A glutamine sat in a loop between short helical stretches, on a surface where leucines and valines mingled with aspartates. That surface belonged to the target, a LysR substrate-binding domain-containing protein from Enterobacteriaceae, and the binder was a nanobody. Every structure and outcome here was computed, with a structure prediction model judging each interface and nothing measured at the bench.

Target sequence: MRALAEVEYLFDEEILPVCSGSLLAMSDQKLSVAELLTELPLLHQSTRITGWEEWFALSGVSSPLVNNGPRFDLLSMLIAAVRSNLGVALLPRFAIQHDLDSGDMVIPCDVPIRTGNRFIMTWQEEKSDSPHLQQFREWLLAKSVVPQEM

Starting nanobody: QVQLVESGGGSVQAGGSLRLSCAASGNTDIIYNMGWFRQGPGKEREGVASITRSGGSTYYTDSVKGRFTISQDNAKNTIYLQMNSLKPEDTAMYFCAGTEFNVPYNLNERLYQYWGRGTQVTVSS

The two are predicted to dock like this:
């Protein structure tokens, strides 16, 4: 057996409901967050095992329409659909941080779920002493540590 | 049920300062963002500033940047609006608002669910 790569853990993947500010603003604000999510169009990522059924089960929200709605093969297509006011999707925060910072996207219910995927960094073991690789690893690890909001 | 109560309004000459307070009571744990809105004579209500309760992120409408500061004291369930260098155009009824939604950079009033009754600010020339 030969160990050809080193592995370093970065963080676990989490996803949460995200929609455009415009779509949410058009909704009936007398509804609870739970009721809103059962009435908004749900967008799905067809390649992801963890989805809306798991989110509703873990969050304690019930929806008879949990499996209804458009399905998209690529995360980028799902994000584009959200930007176009098509509905609410389960998205990783890092993939849409710019849209959140601009206010174009919003989080109607800040209850994330873990998908079971992990983000890792790998490199060839013979390059572990490279100063450039060490600098990149340190930078990436610093960017992966985010103070948890309460 | 969430209740929001504003205080600190009043009359001041242009260039002066006021500090508004908004105390939240009831089921306040569900509130993610709080903010200040205002409605001047004959105008529609507009967003002024917002703050995220957990992270303290703030956002301001352009006309008040550099002059107004939103802050919070989570131990007292209270937010503040420090208003400096006041102008006659700042004359308005100021409302405290809250929402369950995470909307840190969006001042659309339709995204805010809970509202105070308002406090009057009058800035004379």
């Amino acid at each position: 057996m030969r160990a050809l790569a080193e592995v370093e853990y970065l963080f676990d993947e989490e996803i949460l409901p995200v929609c455009s500010g415009s779509l949410l603003a058009m909704s009936d604000q007398k509804l609870s967050v739970a009721e809103l999510l059962t009435e908004l169009p749900l967008l799905h990522q067809s390649t992801r095992i963890t989805g809306w059924e798991e989110w509703f089960a873990l969050s304690g929200v019930s929806s008879p329409l949990v499996n209804n709605g458009p399905r998209f093969d690529l995360l980028s297509m799902l994000i584009a659909a959200v930007r176009s006011n098509l509905g609410v999707a389960l998205l990783p925060r890092f993939a849409i941080q710019h849209d959140l910072d601009s206010g174009d996207m919003v989080i109607p219910c800040d209850v994330p779920i873990r998908t079971g995927n992990r983000f890792i960094m790998t490199w060839q073991e013979e390059k572990s002493d490279s100063p450039h690789l060490q600098q990149f690893r340190e930078w990436l690890l610093a960017k992966s540590v985010v103070p948890q909001e309460m | 049920q969430v209740q929001l109560v504003e205080s600190g309004g009043g009359s001041v000459q242009a260039g002066g300062s006021l500090r508004l307070s908004c105390a939240a009571s009831g089921n306040t744990d569900i509130i993610y963002n709080m903010g200040w809105f205002r409605q001047g004579p004959g105008k529609e209500r507009e967003g002024v500033a917002s703050i995220t309760r957990s992270g303290g992120s703030t956002y301001y409408t352009d006309s008040v940047k550099g002059r107004f500061t939103i802050s919070q004291d989570n131990a007292k369930n209270t937010i503040y609006l420090q208003m400096n260098s006041l102008k006659p155009e700042d004359t308005a009824m100021y409302f405290c608002a809250g929402t369950e939604f995470n909307v840190p950079y969006n001042l659309n009033e339709r995204l805010y669910q809970y509202w105070g009754r308002g406090t009057q600010v009058t800035v004379s020339s």

Residues are numbered sequentially along each chain, not by an antibody scheme.

The first trial made Y105D in the nanobody's CDR3. The starting design could not be placed reliably on the target, so the tyrosine had no assignable partners. The result was a predicted loss. The aspartate variant was not reliably placed either, leaving no contacts to explain it.

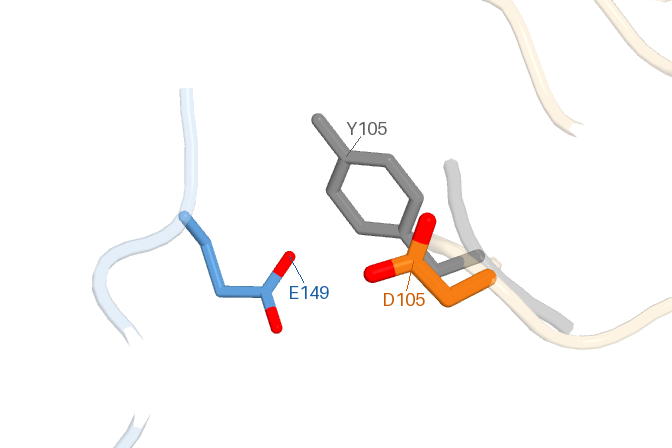
Y105D near target E149, with the old binder laid onto the new pose, the old side chain in gray, the new one in orange and the target residue in blue. Throughout, dashed lines are the polar contacts of just the one model drawn; the discussion ignores those that don't recur across predictions.

Y105R replaced the same unplaced tyrosine with a long, positive side chain. It came out behind the starting design in the prediction. The binding mode remained uncertain, and neither charge had helped at this position.

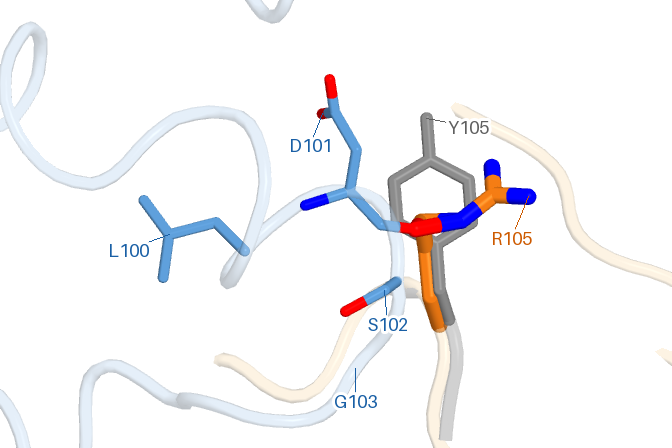
Y105R, with target L100, D101, S102 and G103.

In CDR1, Y32N exchanged another tyrosine of unknown contacts for a small amide. Predicted binding was reduced, and without a trustworthy complex the cause stayed open.

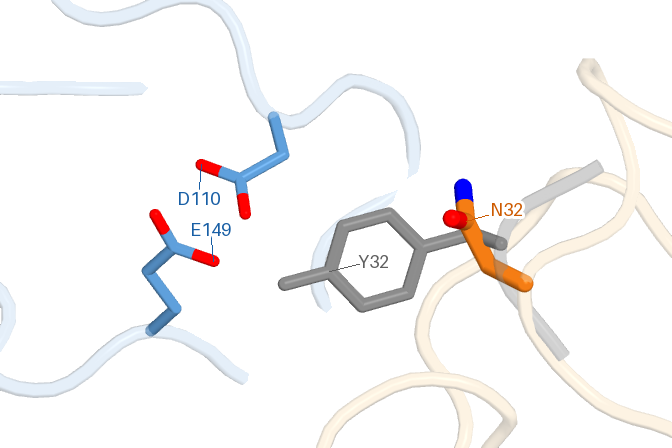
Y32N, with target D110 and E149.

V103W put a bulky indole in place of a CDR3 valine, whose partners were likewise undefined. Predicted affinity fell. The extra hydrophobic surface did not settle the nanobody into a definite orientation.

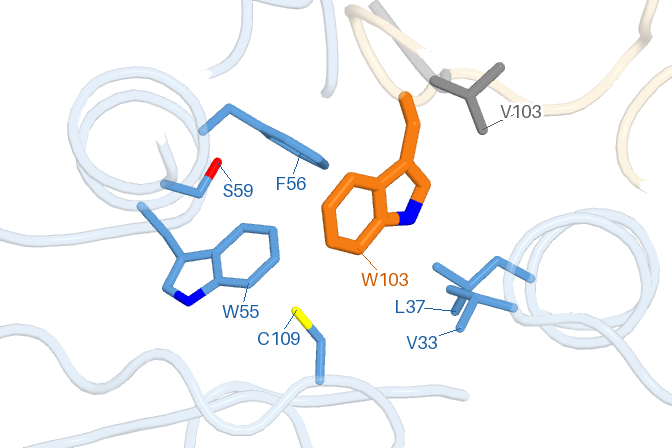
V103W, with the old binder laid onto the new pose beside target V33, L37, W55, F56, S59 and C109.

Y32R returned to the CDR1 tyrosine, still on the unplaced starting design. This variant was predicted to bind more weakly, and it too offered no dependable contacts to interpret.

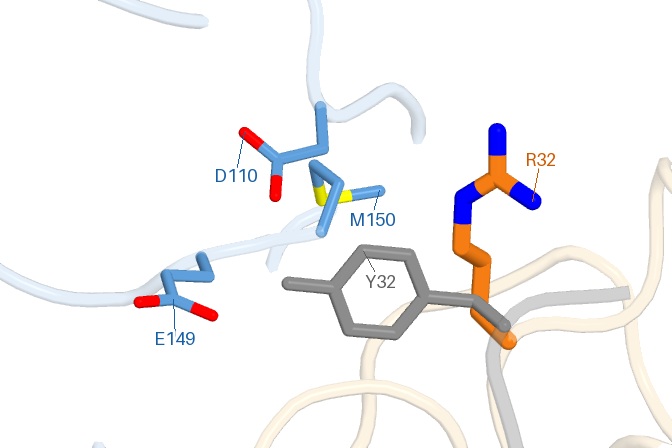
Y32R, with target D110, E149 and M150.

Y105N gave the CDR3 tyrosine, still without assigned partners, a short and neutral replacement. It brought a predicted gain and became the current lead. The complex now had a credible geometry, in which binder N105 hydrogen-bonded to the backbone of target L100 and D101 and rested against D101. A compact amide probably suited the carbonyls near this helix end. Aspartate, though similar in size, could not donate such bonds and would bring its charge near target D101, while tyrosine and arginine may have been too long.

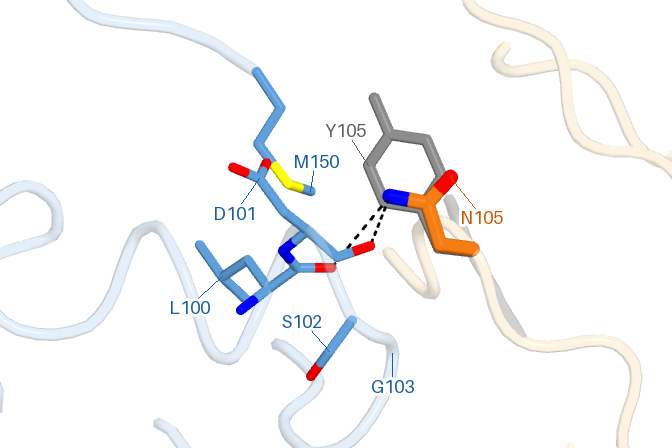
Y105N, with target L100, D101, S102, G103 and M150.

With Y105N carried forward, F101V shortened a CDR3 phenylalanine that lay against target L24, Q29, V33 and P108. Predicted affinity fell steeply, and the nanobody no longer had a well-defined position. Valine was presumably too small to span this largely hydrophobic patch as the ring had.

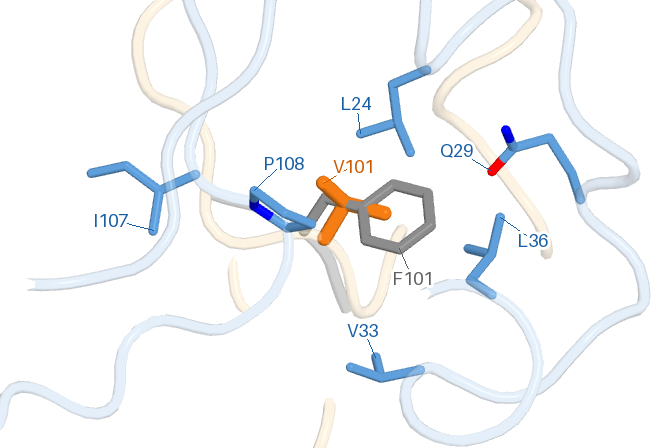
F101V laid onto the earlier design's pose, with target L24, Q29, V33, L36, I107 and P108.

F101Y added a hydroxyl to the same ring, in its seat among target L24, Q29, V33 and P108. The variant came out ahead in the prediction, so the current lead became Y105N+F101Y. The tyrosine kept the packing against target L24, Q29 and P108, though not V33, and formed a hydrogen bond to Q29. The likely advantage was that it preserved the aromatic surface while also engaging the polar edge of the patch.

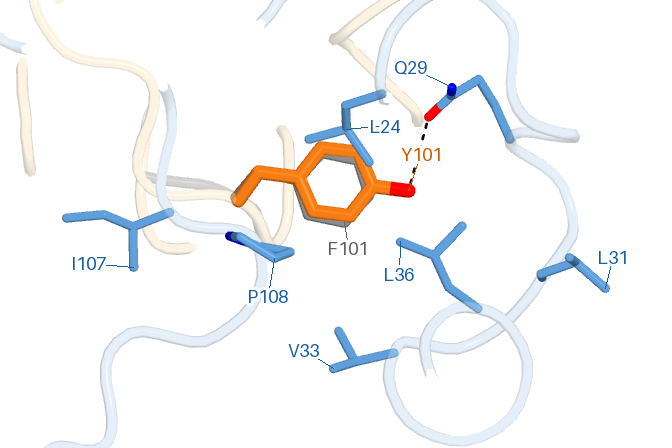
F101Y, with target L24, Q29, L31, V33, L36, I107 and P108.

Next along CDR3 came N102E. The asparagine paired backbone to backbone with target I107, leaned on that residue and hydrogen-bonded to target D110. Predicted binding was essentially unchanged, and the substitution was not kept. The glutamate preserved the I107 contacts and made a salt bridge with target R93, but it also sat close to the negative charge of D110. Binder Y32 lost its hydrogen bond and packing with that aspartate, and binder N105 lost its bond to the target L100 backbone. These costs seem to have cancelled the benefit of the salt bridge.

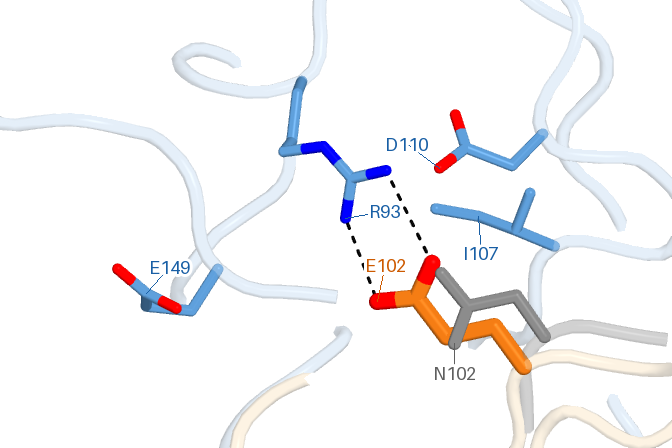
N102E, with target R93, I107, D110 and E149.

N102R put the opposite charge where the asparagine met target I107 and D110. The predicted loss was large, and no reliable binding mode remained. Arginine might have been too bulky or been repelled by target R93, but there were no contacts to confirm either idea.

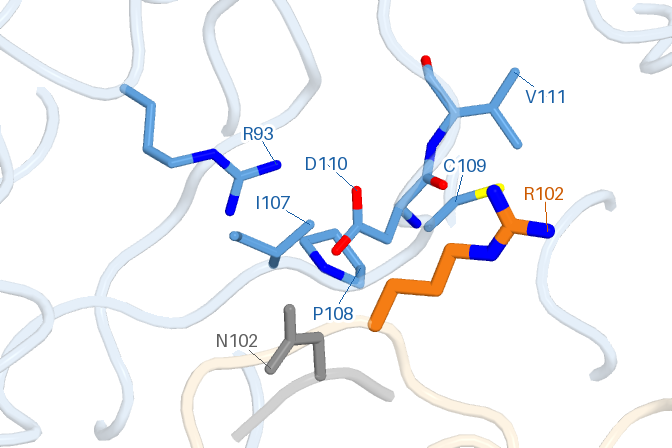
N102R laid onto the earlier design's pose, with target R93, I107, P108, C109, D110 and V111.

N106V replaced a CDR3 asparagine that hydrogen-bonded to the backbone of target G103. It came out far behind the current lead in the prediction, and the nanobody's placement became uncertain. A valine side chain could not make that bond, and its branching may also have disturbed the shape of the loop.

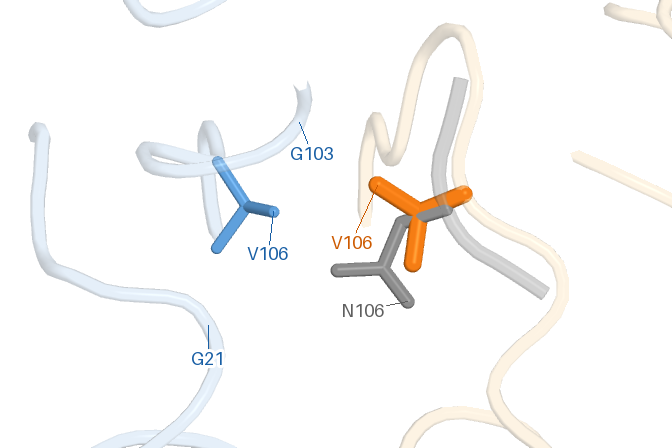
N106V, with target G21, G103 and V106.

P104W exchanged a CDR3 proline, which rested on target L100, for tryptophan. Predicted binding was reduced. For all its size, the indole only grazed target L100 and D101, and binder N105 lost its hydrogen bond to the L100 backbone. Proline probably supplied both a snug fit and a rigid turn that positioned its neighbour.

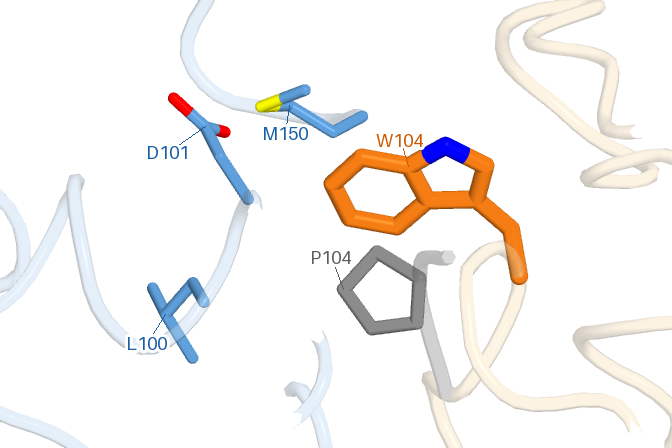
P104W, with target L100, D101 and M150.

E100R reversed the charge of a CDR3 glutamate whose contact was with target V33. Predicted affinity rose sharply, making Y105N+F101Y+E100R the current lead. The arginine still lay against V33 and now hydrogen-bonded to the backbone of target Q29 and L31. Nearby, binder Q113 gained a hydrogen bond to target Q29, while the backbone of binder R110 lost its own bond to that residue. The likely explanation was that a guanidinium group could donate to the loop's carbonyls, which a carboxylate could not.

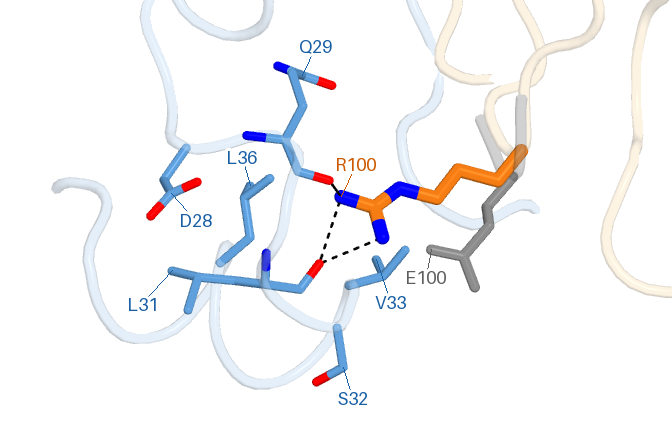
E100R, with target D28, Q29, L31, S32, V33 and L36.

Q113S shortened the CDR3 glutamine that had just acquired its bond to target Q29. The variant was predicted to bind much more weakly. Serine still touched Q29 and hydrogen-bonded to its backbone, but binder R100 lost its bond to that same backbone. The longer glutamine may have held the target residue in an arrangement that suited the arginine, although so modest a change in contacts only partly explained the size of the drop.

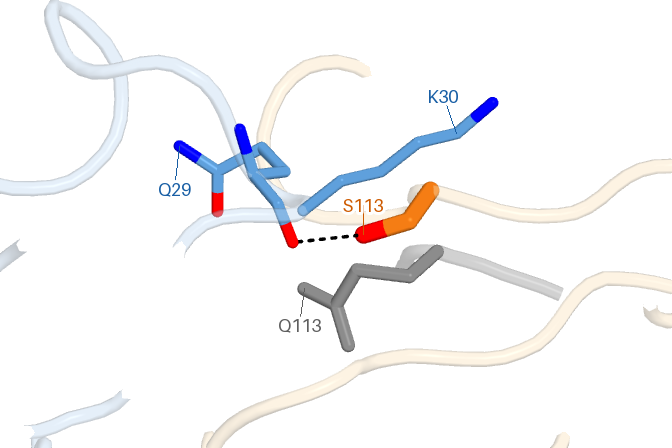
Q113S, with target Q29 and K30.

Y101R replaced the tyrosine that covered target L24, Q29 and P108 and hydrogen-bonded to Q29. A large predicted loss followed. The arginine retained packing only with target L24 and bonded to the backbone of target L31 and P108, and the nanobody shifted on the surface. Binder R100 lost its bonds to the target Q29 and L31 backbone, and binder Y32 lost its bond to target D110. Together with the valine result, this suggested that a flat aromatic ring was needed here to keep the surrounding contacts in register.

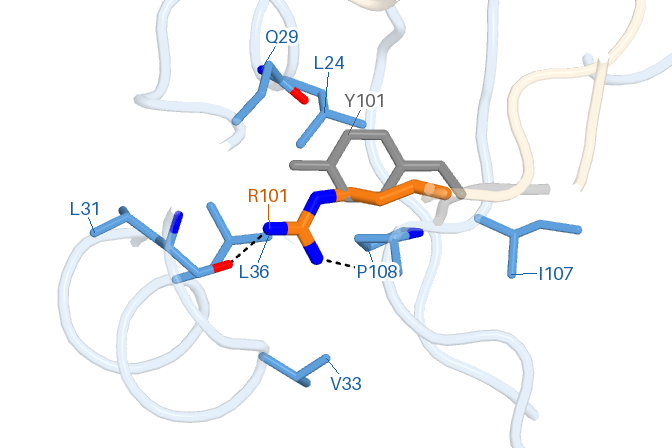
Y101R, with target L24, Q29, L31, V33, L36, I107 and P108.

The best design overall was E100R+F101Y+Y105N, which had a confidently modelled interface and was predicted to bind far more tightly than the starting nanobody.

Final sequence: QVQLVESGGGSVQAGGSLRLSCAASGNTDIIYNMGWFRQGPGKEREGVASITRSGGSTYYTDSVKGRFTISQDNAKNTIYLQMNSLKPEDTAMYFCAGTRYNVPNNLNERLYQYWGRGTQVTVSS

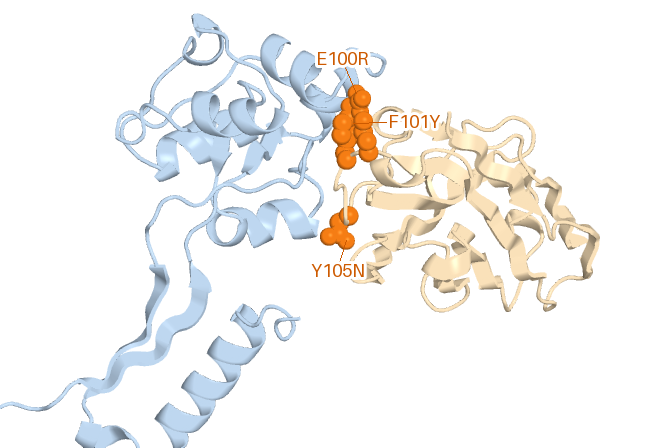
The whole final complex, with the target in pale blue, the binder in pale orange and the side chains that differ from the start as orange spheres.

The predictions favored a binder whose CDR3 laid an aromatic ring on the target's hydrophobic patch and surrounded it with hydrogen bonds, many to the target backbone. Binder position 101 supplied the ring, best as a tyrosine that covered target L24 and P108 and bonded to Q29. Beside it, the preference was for arginine at binder position 100, reaching the backbone of target Q29 and L31, supported by glutamine at binder position 113. Small neutral amides suited binder positions 105 and 106, facing the backbone of target L100, D101 and G103, with proline just before them at 104. At binder position 102, asparagine paired with target I107 and D110, and glutamate was tolerated without benefit.

Binder Y32 on target D110, V103 on target V106, and R110 and L111 around target A25 completed the modelled interface. The evidence for these was thinner, since Y32 and V103 were varied only before the complex was well defined, and R110 and L111 not at all. On the binder, the predictions argued against giving up the ring at 101, placing arginine at 102 or tryptophan at 104, putting charge or bulk at 105, trading the amide at 106 for valine, and shortening 113 to serine.